Shaping an antibody interface against a GreA/GreB domain protein

How can an antibody cover greasy side chains while also satisfying the carboxylates and exposed backbone that lie among them? This site poses that problem, because polar groups that give up water need new partners. The target is a transcription elongation factor GreA/GreB C-terminal domain-containing protein from Mycobacteriaceae, and the binder is an antibody Fv. All structures and binding effects here are computational predictions, with no experimental measurements behind them.

Target sequence: MPSTNGIDARDQLILDGQAVPGAWVTVSFNGDPDDTDVFQLVLPAEAKALGDTCSVECPLGKALVATHIGETRRYMTESGRSMAITVLAVDSVNPNATAGR

Starting design: VH: QVQLVESGGGVVRPGRSLRLSCAASGFSLGVRSMNWVRQAPGKGLEWVAYIHFDSGDTYYRDSVKGRFTISRDDSKNTLYLQMNSLRTEDTAVYYCARFRNVVPPGSPRYPIMDVWGLGTTVTVSS VL: DIVMTQSPLSLSVTPGEPASISCRSSQSLVDSDGRNALDWYLQKPGHSPQLLIYLASNRFSGVPDRFSGSGSGTEYTLKISRVEAEDVGVYYCMQQLELPVTFGQGTKLEIK

Antibody residues are labelled VH or VL and numbered sequentially along each chain. At the start, VH R32 forms salt bridges with target D35 and D37, while VH Y50, VH F99 and VL L99 gather around target L50. VH F53 and D54 meet a short target helix at L60, and framework residue VH D74 hydrogen-bonds to target T77, S79 and R81. Each design is compared with the parent, meaning the best design so far.

The first design combines VH S28T in CDR-H1 with VH G106D in CDR-H3, and predicted binding is stronger. Where serine only grazes target R81 and M83, threonine hydrogen-bonds to target D35 and rests against M83, plausibly helped by its extra methyl group. VH position 106 merely brushes the target's C-terminal tail before and after. Either substitution could contribute, and both carry forward.

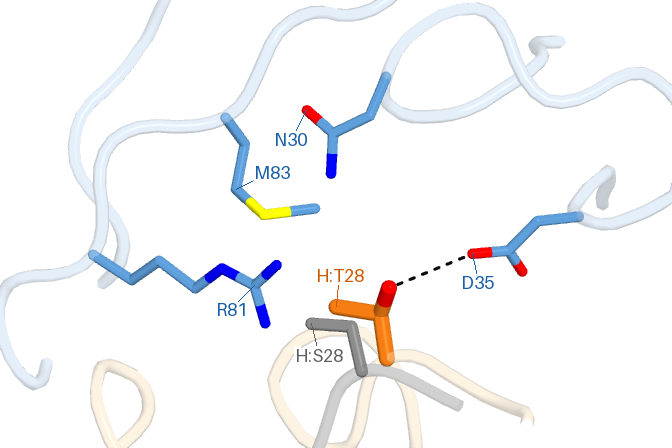
VH S28T near target N30, D35, R81 and M83, with the old side chain gray, the new one orange and target residues blue. These views use one predicted model apiece and draw its polar contacts as dashes; the text counts only contacts that most of the models share.

Reverting with VH T28S leaves predicted binding about the same. Serine exchanges the contacts with target D35 and M83 for a hydrogen bond to R81. Either small hydroxyl side chain seems acceptable, which cautions against crediting threonine alone for the earlier gain. The parent keeps threonine.

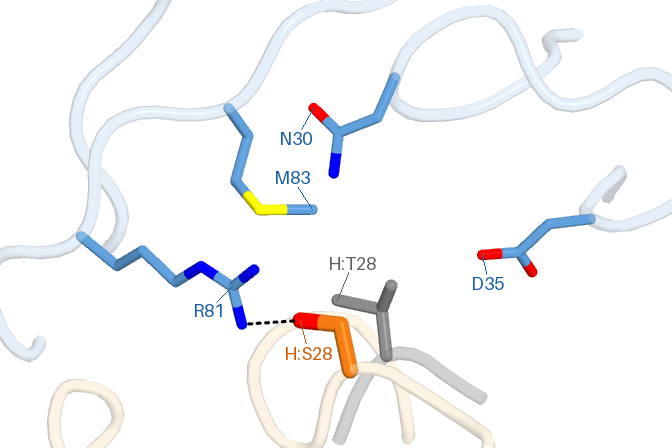
VH T28S beside target N30, D35, R81 and M83.

With VH D54K in CDR-H2 and VH S107I in CDR-H3, the predicted effect is strongly negative. The parent's aspartate hydrogen-bonds to the backbone of target L60 and G61, whereas its serine only skims target N94 and A97. The variant has no reliable pose to inspect, but lysine cannot accept hydrogen bonds from backbone amides as a carboxylate can, which suggests one cause.

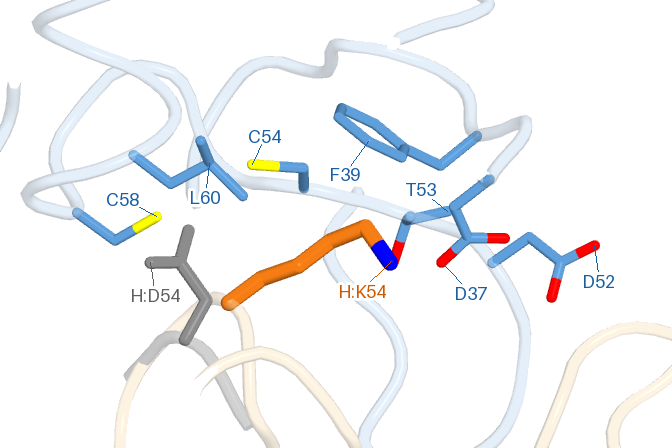
VH D54K with target D52, T53, C54, C58 and L60.

Pairing VH D54Y with VH R109S in CDR-H3 gives weaker predicted binding. Tyrosine lies against target T53, C54, C58 and L60 but lacks aspartate's bonds to the helix. Serine hydrogen-bonds to target D52, giving up arginine's salt bridge with D37 and its contacts with W24 and V38. Either loss may outweigh the new packing, including that of VH D74 against target T77.

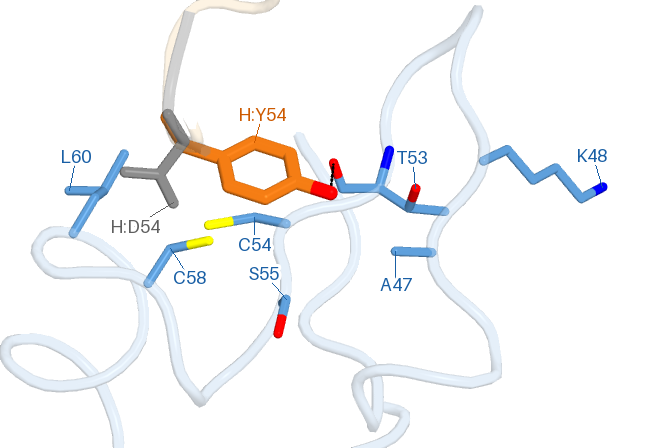
VH D54Y among target T53, C54, C58 and L60.

The next design carries VH V31F in CDR-H1 and VH F99L in CDR-H3, and the predicted effect is negative. In the parent, the valine contacts target F29 and the phenylalanine contacts target L50. Crowding at the former or reduced coverage at the latter is possible, although the variant cannot be placed with confidence.

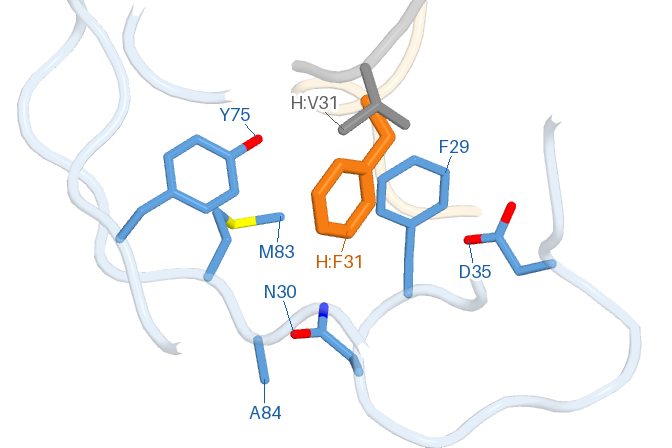
VH V31F near target F29, Y75 and M83.

On its own, VH S55G in CDR-H2 makes predicted binding much weaker. Serine has only glancing contact with target C58 and E78, and the variant's pose is uncertain, so contacts do not explain the result. Glycine might loosen the loop that positions VH D54.

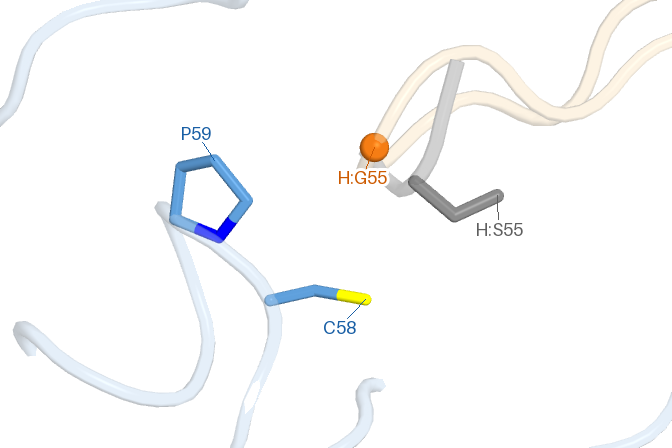
VH S55G beside target C58 and P59.

VH V31W together with VH R109K has a large negative predicted effect. No dependable pose emerges. Tryptophan may be too bulky for valine's place beside target F29, while lysine keeps arginine's charge but lacks its flat guanidinium group and may fit differently around target W24, D37 and V38. Their contributions cannot be separated.

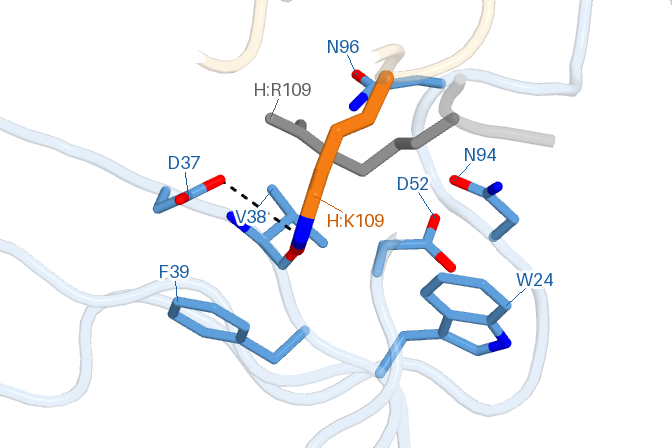
VH R109K with target W24, D37, V38 and D52.

Two CDR-H3 substitutions, VH R100K and VH R109P, make predicted binding much stronger. Lysine hydrogen-bonds to the backbone of target T36, where VH R100 has no lasting contact. Proline keeps the packing against target W24 and V38, though the salt bridge to D37 and the bond to V38 disappear. Elsewhere, VH Y50 gains a hydrogen bond to the target G51 backbone, and the VH N101 backbone gains one to target D37. Proline may hold the loop in a well-fitting shape, but the credit belongs to the pair, and both enter the parent.

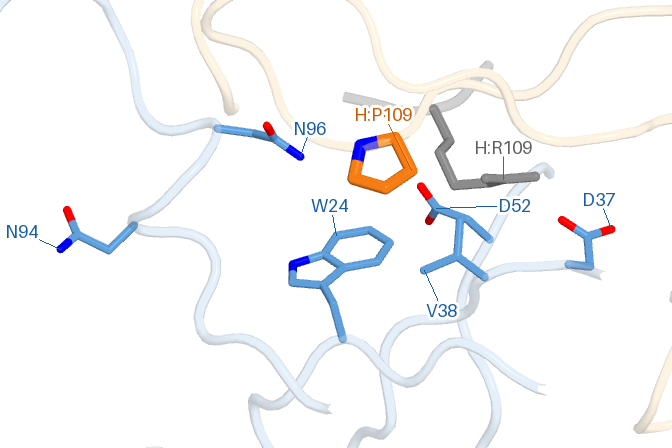
VH R109P near target W24, D37, V38 and D52.

Predicted binding is essentially unchanged by VH D106Y combined with VL D33H in CDR-L1. Neither aspartate has a persistent target contact in the parent, and the histidine finds none. Tyrosine reaches target N96, while VH Y50 loses its bond to target G51. These changes may offset each other or simply matter little, and neither substitution is kept.

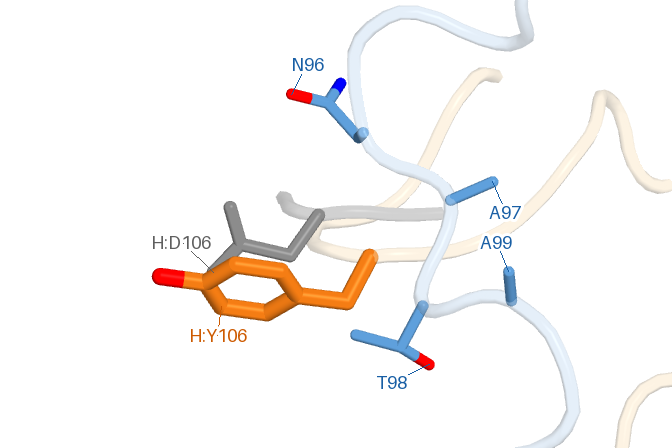
VH D106Y alongside target N96, A97, T98 and A99.

For VH V31G alone, the predicted effect is positive. Valine's packing against target F29 gives way to faint contact with F29, D37, F39 and M83. Meanwhile VH D74 gains packing against target T77 and a backbone hydrogen bond to S79. Removing the side chain may let the neighbouring surface settle closer, so a local loss can benefit the whole interface. This design becomes the parent.

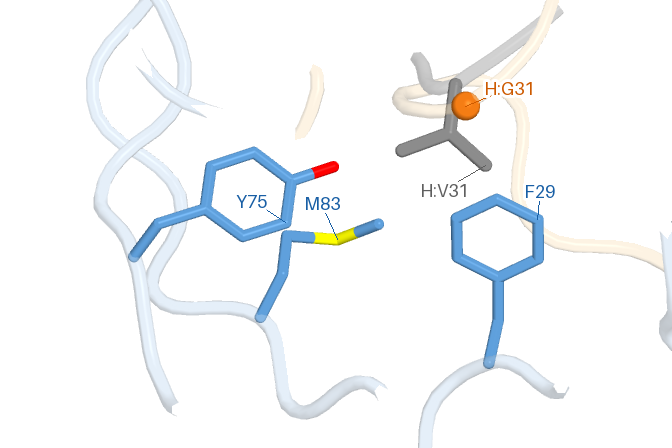
VH V31G facing target F29, Y75 and M83.

VH H52N, in CDR-H2, yields far weaker predicted binding. The parent's histidine hydrogen-bonds to the backbone of target T53. Asparagine is also a hydrogen-bonding residue, but its reach and shape differ, and backbone offers little freedom to adjust. That explanation is tentative because the variant has no trustworthy pose.

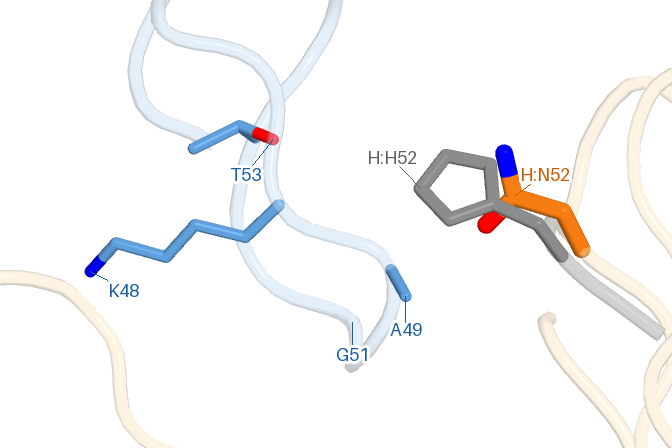
VH H52N overlaid on the parent's pose, with target K48, A49, G51 and T53.

When VH D54W accompanies VH S107F, the predicted effect is strongly negative. Phenylalanine preserves serine's backbone hydrogen bond to target N94. Tryptophan spreads over target A47, C54, S55, C58 and L60 and bonds to the T53 backbone, but the bonds to the helix vanish. VH H52 also loses its bond to target T53, and VH F53 its packing against target T53 and C54. Disruption of CDR-H2 plausibly outweighs new CDR-H3 contacts with target D37 and D52, though neither substitution is isolated.

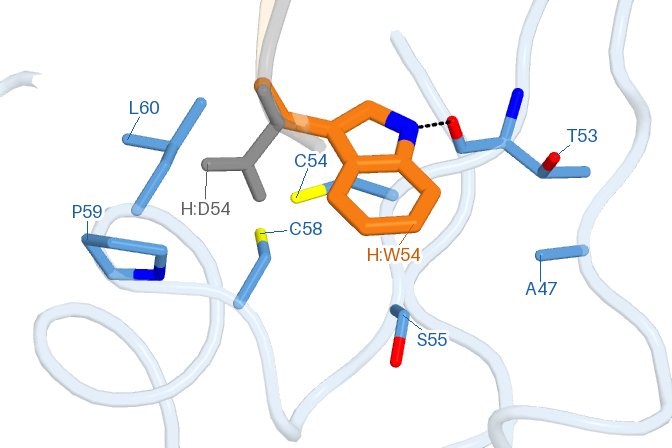
VH D54W among target A47, T53, C54, S55, C58 and L60.

A design with VH G31Y and, in CDR-H3, VH P108M shows much weaker predicted binding. Its placement is unresolved. Tyrosine adds bulk where glycine leaves room near target F29, and methionine replaces a rigid proline that sits against target W24. Either could spoil the fit.

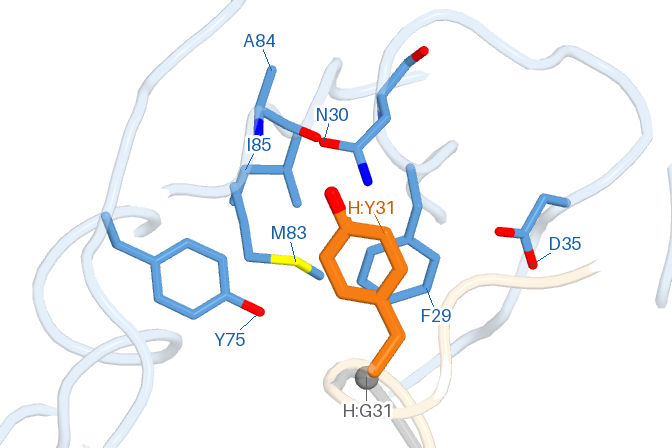
VH G31Y overlaid on the parent's pose, near target F29, Y75 and M83.

The single substitution VH P109N has a large negative predicted effect. Asparagine hydrogen-bonds to target D52, N94 and the V38 backbone, but proline's packing against W24 and V38 is gone. VH P108 also leaves target W24, and VH N101 loses its backbone bond to target D37, although VH T28 gains contact with target F29. Proline's nonpolar ring and restraint on the loop appear more valuable than added hydrogen bonds, which must compete with water.

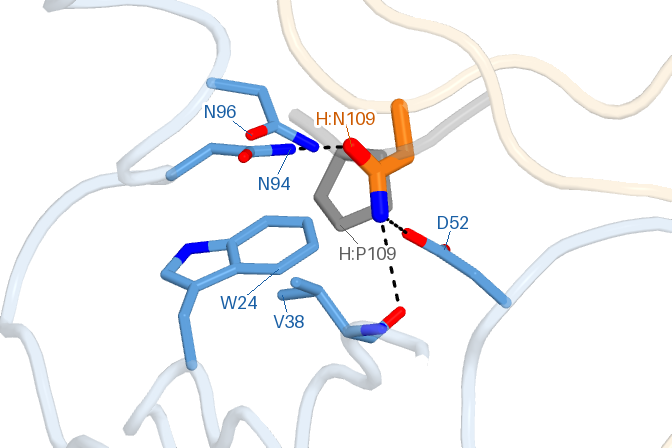
VH P109N beside target W24, V38, D52 and N94.

After VH F53D in CDR-H2, predicted binding is far weaker. The parent's ring nestles among target F39, G51, T53, C54 and L60. The variant gives no convincing pose, but aspartate would presumably underfill this largely nonpolar pocket and bury a charge there.

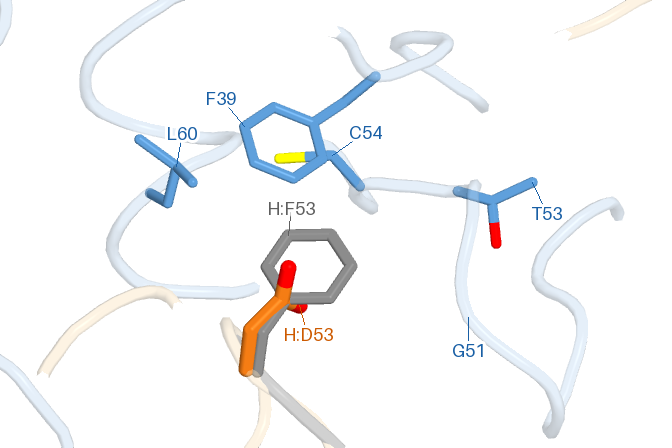
VH F53D overlaid on the parent's pose, with target F39, G51, T53, C54 and L60.

Introducing VH G31L makes predicted binding much weaker. Unlike glycine, leucine packs against target F29, Y75 and M83, yet VH H52 loses its bond to target T53 and VH D74 its backbone bond to target S79. A side chain here seems to prop the surfaces apart, consistent with the advantage of glycine over valine and with the designs carrying aromatic residues at this position.

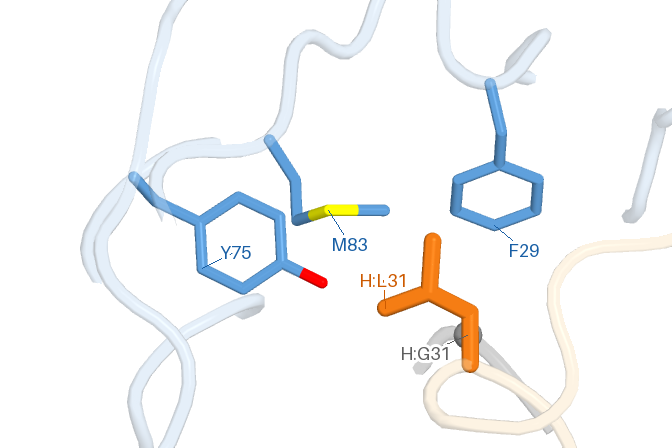
VH G31L facing target F29, Y75 and M83.

The best design overall carries VH S28T, V31G, R100K, G106D and R109P, with VL unchanged. Its predicted binding is much stronger than that of the starting design, and its interface is modelled with confidence.

Final design: VH: QVQLVESGGGVVRPGRSLRLSCAASGFTLGGRSMNWVRQAPGKGLEWVAYIHFDSGDTYYRDSVKGRFTISRDDSKNTLYLQMNSLRTEDTAVYYCARFKNVVPPDSPPYPIMDVWGLGTTVTVSS VL: DIVMTQSPLSLSVTPGEPASISCRSSQSLVDSDGRNALDWYLQKPGHSPQLLIYLASNRFSGVPDRFSGSGSGTEYTLKISRVEAEDVGVYYCMQQLELPVTFGQGTKLEIK

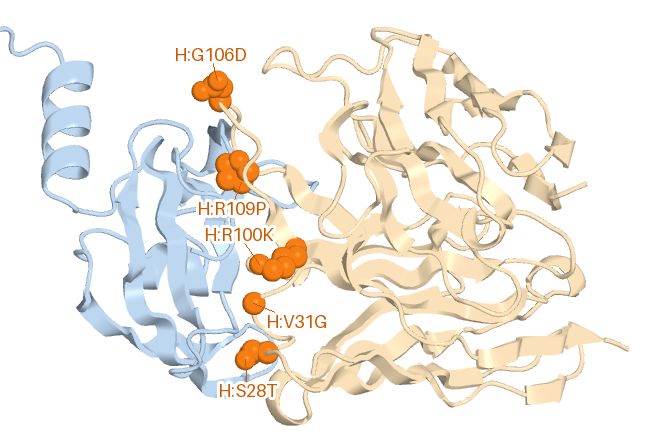
The final complex, with the target pale blue, the binder pale orange and side chains that differ from the start as orange spheres.

For this target, the predictions favor close shape matching with well-placed bonds to backbone. In CDR-H2, that means histidine at VH 52 for target T53, an aromatic ring at VH 53 for the pocket by target F39 and L60, and serine over glycine at VH 55. Aspartate at VH 54 appears to suit the target helix, though its replacements all come paired with other substitutions. In CDR-H3, the favored arrangement sets VH P108 and P109 against target W24, with VH K100 and N101 bonding along target T36 to V38. In CDR-H1, glycine is preferred at VH 31, while serine or threonine serves at VH 28.

The salt bridges of VH R32, the hydrogen bonds of VH D74 and the hydrophobic cluster around target L50 persist in the final model, without being tested in isolation. The predictions argue against bulk at VH 31, a carboxylate at VH 53, a flexible polar residue at VH 109, and local contacts gained at the expense of the neighbouring fit.